# Fitting a minibinder to an SCP2 domain

The binder covers a largely helical surface of an SCP2 domain-containing protein from Bacillaceae, where leucines and phenylalanines lie among polar and charged side chains. The binder has 72 residues in three helices.

Target sequence: MEKEVIRMLDECKMRYHLKALMPEKPFLVTFDNGSEAMTIALGRRVELAVVSLENPEADFLITGSPGCIQELLNGKEKLSLLSRRNEVKVTGTFRGLLFVESILTLCRVHDSEPVVI

Starting binder: QEEEEEEEELREIVEEMAEIWEENFEIYREEETSEEFAEEIEEMREELEAAKSRSASPESFFRFLREFFENL

Computed backbone of the complex, before any changes:
């Protein structure tokens, strides 16, 4: 999970206009795969980074199997579809879901990217 | 050259995000059974359509998105 989170955040950092769209008050998102949880801070005035290895109070929570969370973080599965199929659970507002889905999709793994070197 | 690439990225992000939102609106309208969610989704769909109608440029739409995300 950590590798996929870091990869996604690195992609966000490289996309200046995407970071500029983020709220001034950092939006906290937690990914919980049942064995571990990671919280990230998404905001235009903060370093995009993992905030804590424990599950702090998040603005948006996504819970699912390790495989589902991995696919989600790589942008290979759509958050709204996984949630509709009850493969992940989402806690938060619909406005938060639109924000998180946008980040995940825009920062997805592209076919032309190196897989591993 | 770099200014042209930044403007292209702005337009691409705005267009992709609008598509992502429209897909989500469709998914939740088809599968949504909660009246609470249905009302919020319709309100946001109307907000998006109004913003698209009044935005003459990617920069105008970018400002709409930033205001939208300020209220998460």
């Amino acid at each position: 999970m950590e590798k996929e989170v870091i990869r996604m955040l690195d992609e966000c950092k490289m996309r200046y206009h995407l970071k500029a769209l983020m709220p001034e008050k950092p939006f906290l998102v937690t990914f919980d795969n049942g064995s571990e949880a990671m919280t990230i801070a998404l905001g235009r005035r903060v370093e995009l980074a993992v905030v804590s290895l424990e599950n702090p109070e998040a603005d948006f929570l996504i819970t699912g199997s390790p495989g589902c969370i991995q696919e989600l973080l790589n942008g290979k599965e759509k958050l709204s579809l996984l949630s509709r199929r009850n493969e992940v659970k989402v806690t938060g507002t619909f406005r938060g879901l639109l924000f998180v889905e946008s980040i995940l999709t825009l920062c997805r793994v592209h076919d032309s990217e190196p897989v591993v070197i | 050259q770099e200014e042209e690439e930044e403007e292209e990225e702005l337009r691409e992000i705005v267009e992709e995000m609008a598509e992502i939102w429209e897909e989500n609106f469709e998914i939740y309208r088809e599968e949504e059974t909660s009246e609470e969610f249905a009302e919020e989704i319709e309100e946001m769909r109307e907000e998006l359509e109004a913003a698209k109608s009044r935005s003459a440029s990617p920069e105008s739409f970018f400002r709409f998105l930033r205001e939208f995300f300020e209220n998460l």

The structures, and every verdict on whether binding rises, falls or holds, come from computation rather than measurement. Each design is built on and compared with the working design, the best so far. Replacements are always in the binder, and three-letter names denote target residues unless marked otherwise.

## The first helix and its neighbours

What follows from glutamate 9 to lysine, glutamate 23 to proline and leucine 72 to isoleucine? Together they are predicted to impair binding. Isoleucine keeps the leucine's contacts and lysine reaches His17, but proline gives up a salt bridge to Lys78. Lacking a backbone NH, it may also disturb the first helix.

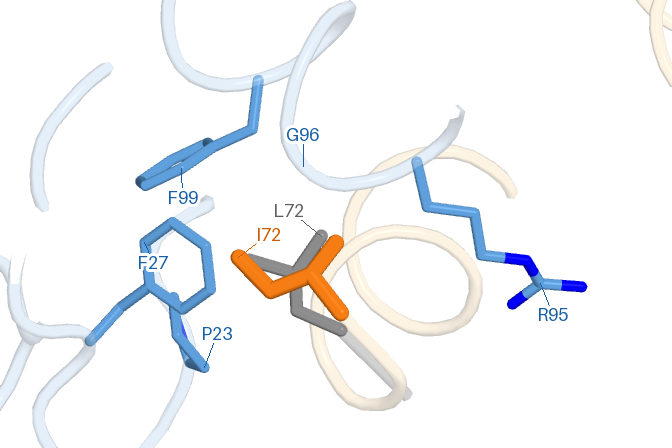
Leucine 72 to isoleucine near Phe27 and Phe99, with the old side chain gray, the new one orange and target residues blue. Only one of the repeated predictions is pictured each time, with dashes for its possible hydrogen bonds; only those that persist from model to model count as bonds in the text.

How do asparagine 24 to threonine and phenylalanine 37 to leucine fare? The pair is predicted to be advantageous and enters the working design. Threonine keeps a hydrogen bond to Lys78, trades Ser80 for Glu101 and adds packing against Phe94. Leucine also reaches Phe94, where phenylalanine had no lasting contact. Better burial of that ring may explain the gain.

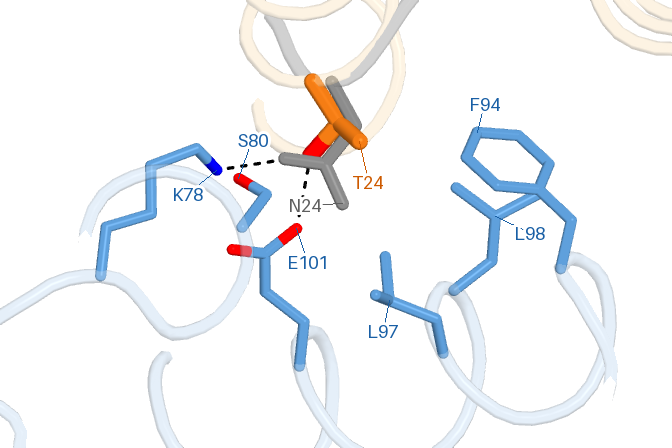
Asparagine 24 to threonine near Lys78, Phe94 and Glu101.

What about glutamate 6 to aspartate with phenylalanine 62 to tyrosine? These are predicted to be tolerated, and the working design stays. Aspartate hydrogen-bonds to His17, and tyrosine to its backbone, but contact with Ala20 and binder Glu9's bond to His17 disappear, perhaps evening the balance.

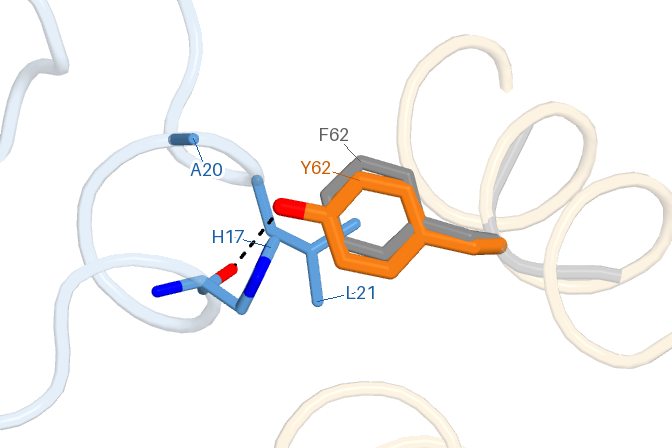
Phenylalanine 62 to tyrosine near His17, Ala20 and Leu21.

## Around the target's Phe94 and Arg84

What comes of isoleucine 20 to leucine, tyrosine 28 to glutamine and glutamate 40 to isoleucine? The set is predicted to be damaging. Leucine exchanges Leu106 for Lys78 and Glu101, and the new isoleucine meets Phe94. Glutamine loses the tyrosine's packing against Ser80 and Arg84, so the missing ring is one plausible cost.

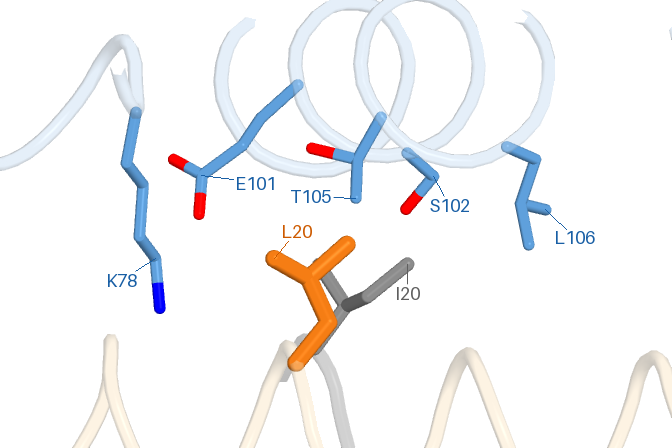
Isoleucine 20 to leucine near Lys78, Glu101 and Leu106.

Where do glutamate 9 to isoleucine, glutamate 23 to serine and methionine 44 to alanine lead? They are predicted to improve binding, and all are carried forward. Isoleucine rests on His17 without the former hydrogen bond, and serine forfeits the Lys78 salt bridge. Alanine leaves Arg95 but still touches Phe94, whose backbone now bonds to binder Glu40. The smaller side chain may let the second helix settle closer.

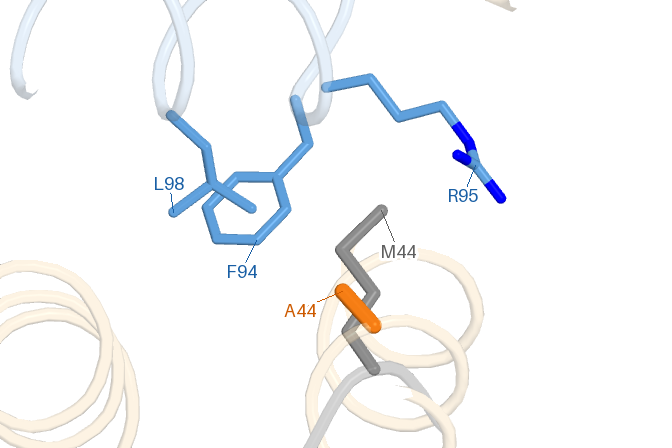
Methionine 44 to alanine near Phe94 and Arg95.

How does isoleucine 41 to glutamine fare with phenylalanine 62 to tyrosine? Binding is predicted to be impaired. Tyrosine again bonds to the His17 backbone, and glutamine still touches Phe94. Since the tyrosine appeared in a tolerated design, suspicion falls on placing a polar amide against that ring.

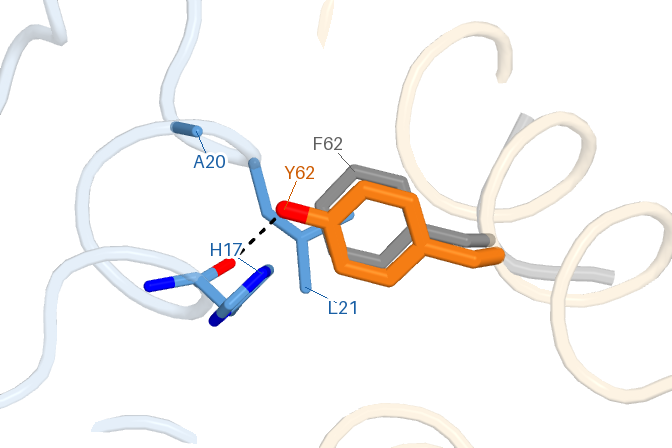
Phenylalanine 62 to tyrosine beside His17 and Leu21.

What happens with glutamate 31 to alanine, isoleucine 41 to tyrosine and glutamate 70 to alanine? The combination is predicted to be damaging. Salt bridges to Arg84 and Arg44 vanish, as do position 70's contacts with Pro23 and Glu24. Tyrosine retains Phe94, though its bulk may fit poorly.

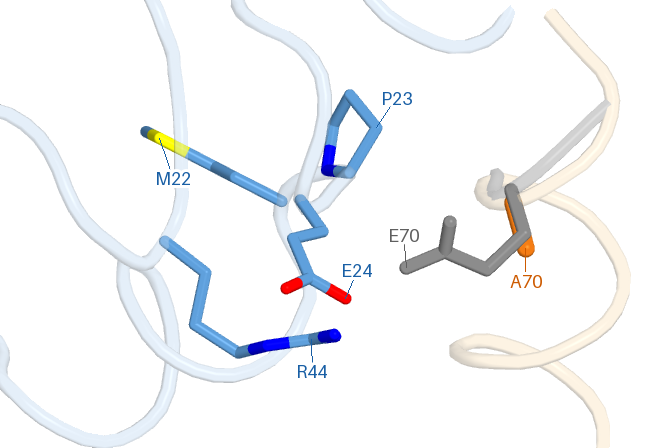
Glutamate 70 to alanine near Pro23, Glu24 and Arg44.

And glutamate 8 to arginine, glutamate 31 to aspartate and glutamate 70 to alanine? This trio is predicted to be tolerated, leaving the working design unchanged. Position 8 stays clear of the target, and aspartate preserves the Arg84 bridge. Position 70 again loses its contacts, suggesting that the previous setback owes more to position 31 or 41.

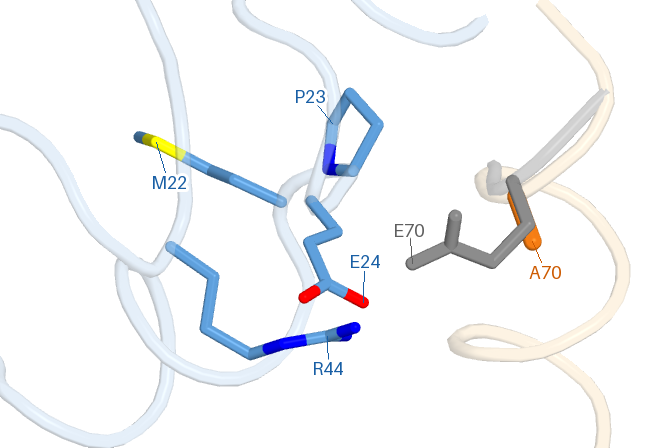
Glutamate 70 to alanine beside Met22, Pro23 and Arg44.

## The binder's tail and the flanking charges

What is the effect of serine 23 to phenylalanine with leucine 72 to threonine? They are predicted to impair binding. Phenylalanine leans on Lys78, while binder Ile20 and Thr24 lose their hydrogen bonds to it. Threonine lets go of Pro23 and Thr93, and is probably too polar for the site between Phe27 and Phe99.

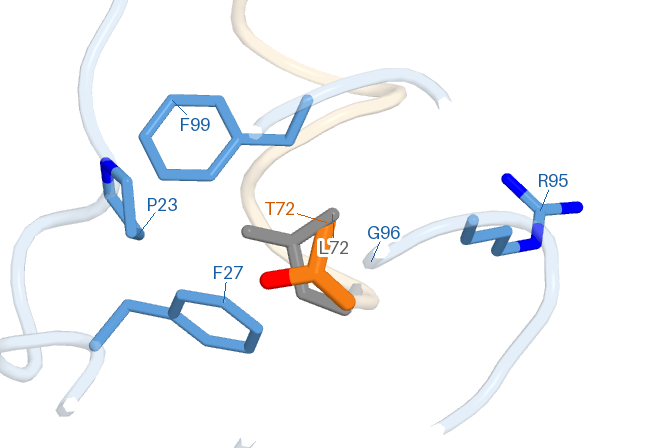
Leucine 72 to threonine near Pro23, Phe27 and Phe99.

How do glutamate 16 to tyrosine and glutamate 47 to isoleucine turn out? The pair is predicted to be damaging. Tyrosine keeps Leu106 but exchanges the Arg108 salt bridge for a hydrogen bond, and isoleucine abandons Arg95. Binder Glu43 takes over the Arg95 bridge, apparently without making up for the losses.

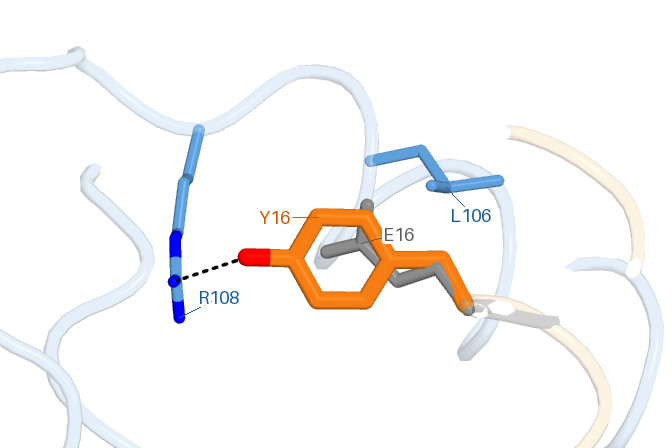
Glutamate 16 to tyrosine near Leu106 and Arg108.

What results from methionine 17 to serine and phenylalanine 69 to isoleucine? Impaired binding is predicted. Serine no longer packs against Leu21 and Ser102. Isoleucine keeps Leu21 and Phe99 and adds Pro23, but two shrunken side chains may leave this nonpolar patch underfilled.

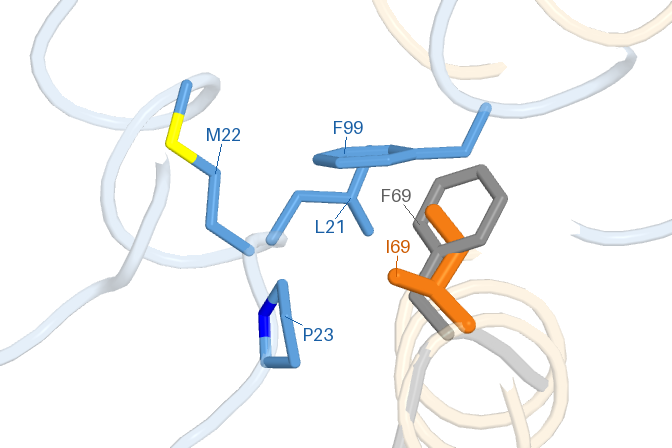
Phenylalanine 69 to isoleucine near Leu21, Pro23 and Phe99.

What about threonine 24 to serine, phenylalanine 69 to glutamine and leucine 72 to phenylalanine? These are predicted to be severely damaging. Serine keeps only the Glu101 bond, and glutamine loses Leu21 while bringing a polar group against Phe99. The new phenylalanine retains the leucine's packing partners but drops its backbone bond to Thr93. Poorer nonpolar packing is a likely contributor.

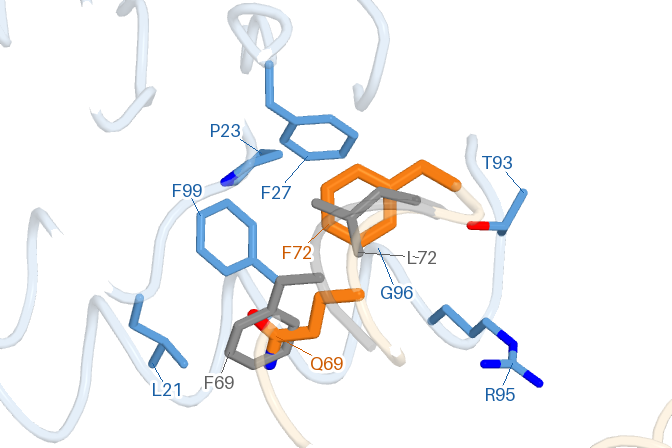
Leucine 72 to phenylalanine and phenylalanine 69 to glutamine near Leu21, Phe27 and Phe99.

## The target's Phe94 and Leu98 patch

How do leucine 10 to isoleucine and phenylalanine 25 to tyrosine compare? They are predicted to impair binding. Isoleucine still meets His17, whereas tyrosine loses both Phe94 and Leu98. Its hydroxyl may be hard to accommodate in such oily surroundings.

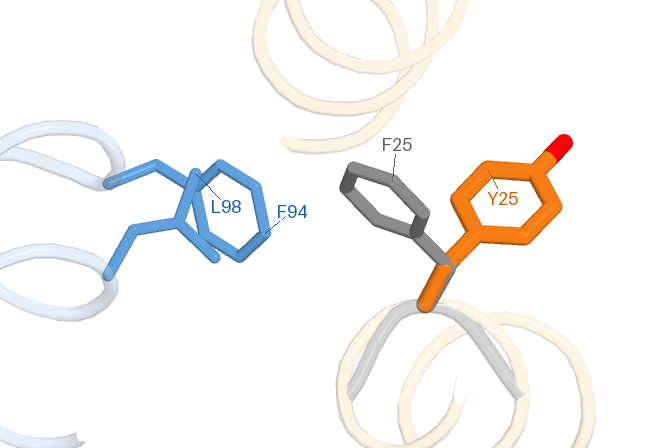
Phenylalanine 25 to tyrosine near Phe94 and Leu98.

What follows from serine 23 to glutamine and tyrosine 28 to phenylalanine? The pair is predicted to be tolerated and is not adopted. Glutamine, like serine, only grazes Lys78. Phenylalanine keeps Ser80 and Phe94 and adds Leu97, suggesting that the ring matters more than the hydroxyl.

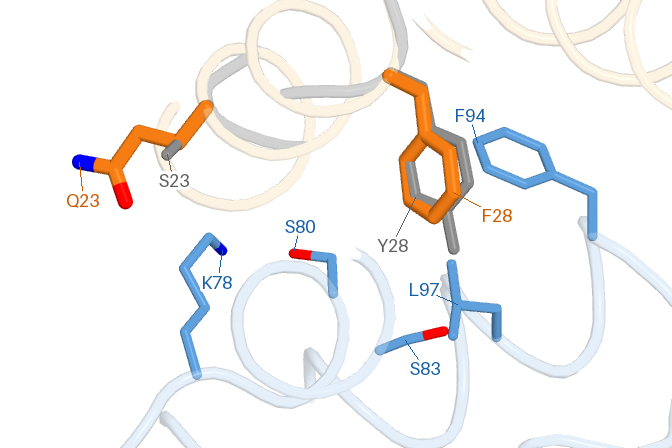
Tyrosine 28 to phenylalanine and serine 23 to glutamine near Lys78, Ser80 and Phe94.

Where do glutamate 8 to tryptophan and alanine 44 to asparagine lead? The change is predicted to be damaging. Tryptophan finds no stable contact. Asparagine gains Leu98 and a hydrogen bond to Arg95, yet binder Glu40 loses its bond to the Phe94 backbone, consistent with a preference for a small residue at 44.

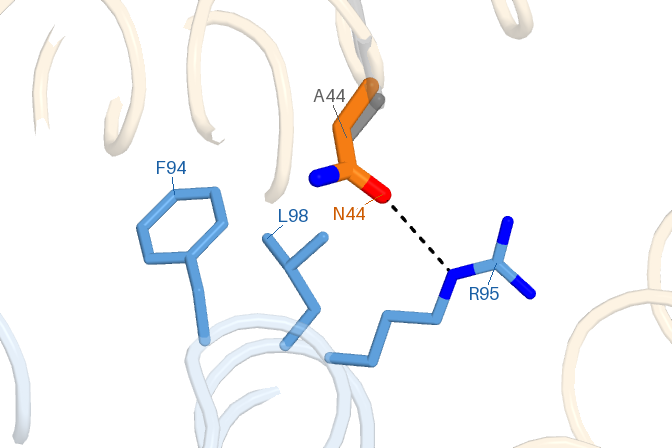
Alanine 44 to asparagine near Phe94, Arg95 and Leu98.

What comes of threonine 24 to serine, leucine 37 to alanine and phenylalanine 62 to methionine? All three together are predicted to be tolerated, so the working design stands. Serine bonds to Lys78, Ser80 and Glu101, perhaps offsetting its lost packing. Alanine leaves Phe94, and methionine retains only Leu21. The earlier severe loss therefore probably owes more to positions 69 and 72 than to this serine.

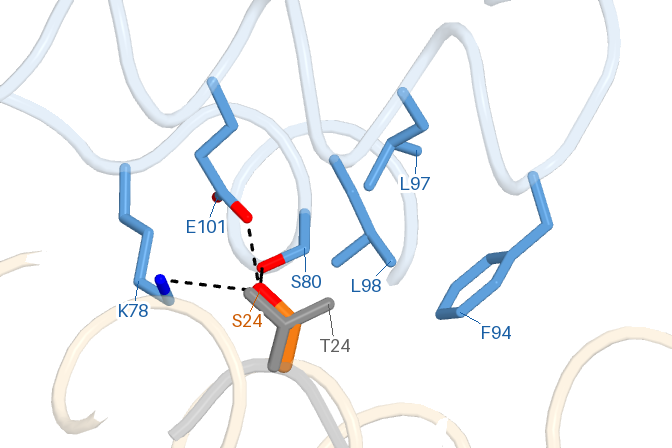
Threonine 24 to serine near Lys78, Ser80 and Glu101.

## The third helix and its surroundings

How do glutamate 31 to methionine, phenylalanine 62 to tyrosine and asparagine 71 to lysine fare? They are predicted to be advantageous and join the working design. Methionine lies against Arg84 without the salt bridge, tyrosine bonds to the His17 backbone, and lysine packs against Arg95, which asparagine only brushed. Long side chains may suit the arginines' hydrocarbon stems, though no single replacement can be credited.

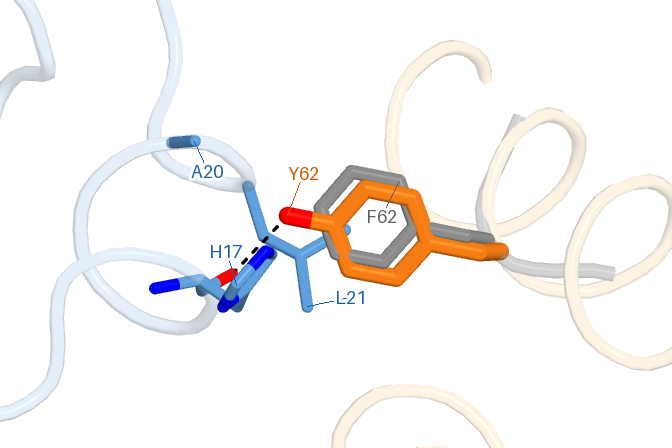
Phenylalanine 62 to tyrosine alongside His17, Ala20 and Leu21.

What happens with glutamate 40 to lysine, leucine 65 to valine and leucine 72 to lysine? These are predicted to impair binding sharply. Lysine 40 loses the packing and backbone bond at Phe94, while valine keeps Leu21. Lysine 72 retains Phe27 but leaves Pro23, Arg95 and Phe99, and binder Phe68 loses its backbone bond to Arg95. A charge probably suits this nonpolar site badly.

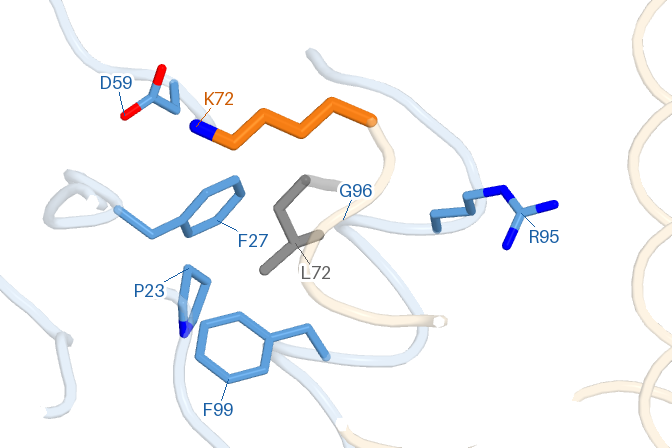
Leucine 72 to lysine near Phe27, Arg95 and Phe99.

What about isoleucine 41 to valine with tyrosine 62 to lysine? The pair is predicted to be tolerated, and the working design is retained. Valine preserves nonpolar contact with Phe94. Lysine gives up His17 but still touches Leu21, so position 62 appears permissive.

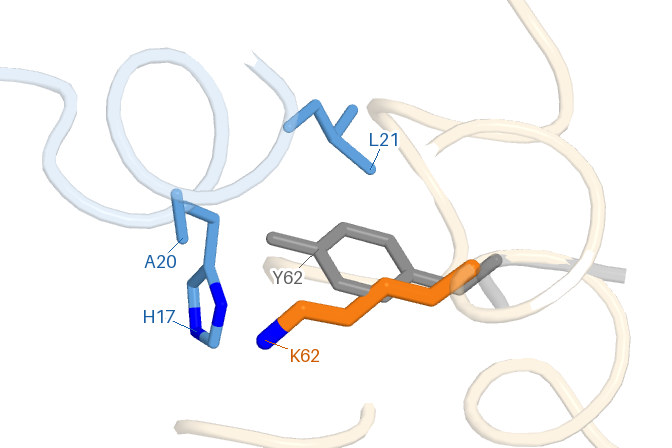
Tyrosine 62 to lysine near His17 and Leu21.

## The whole interface

The best design overall is the one that introduces binder Met31, Tyr62 and Lys71, on top of Ile9, Ser23, Thr24, Leu37 and Ala44. It is predicted to bind far better than the starting binder, with a confidently modelled interface.

Final binder: QEEEEEEEILREIVEEMAEIWESTFEIYREMETSEELAEEIEEAREELEAAKSRSASPESFYRFLREFFEKL

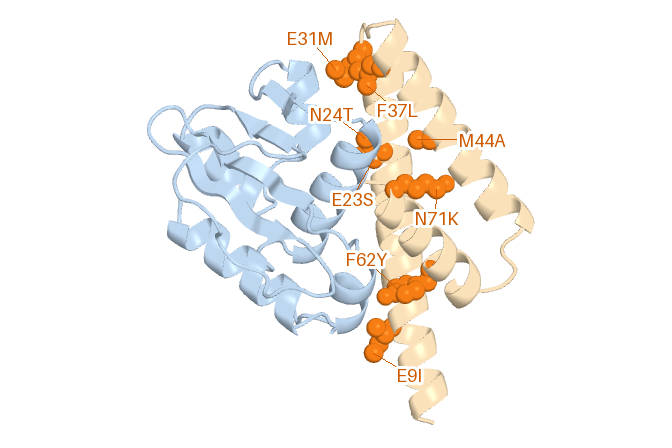
The final complex, with the target pale blue, the binder pale orange and side chains that differ from the start as orange spheres.

Because replacements come in groups, preferences at single positions remain inferences. Around the target's Phe94 and Leu98, the predictions favor phenylalanine at binder position 25, an aromatic ring at 28, a branched nonpolar residue at 41 and a small one at 44. On the patch formed by Leu21, Phe27 and Phe99, they favor methionine at 17, phenylalanine at 69 and leucine at 72.

Polar contacts are best served by threonine or serine at 24, facing Lys78 and Glu101, and by glutamates at 16, 40 and 47, facing Arg108, the Phe94 backbone and Arg95. Salt bridges from 23, 31 and 70 appear dispensable, and 62 accepts varied long or aromatic side chains. The predictions argue against proline or a bulky ring at 23, a hydroxyl on the ring at 25, and polar or charged side chains at 17, 41, 69 and 72.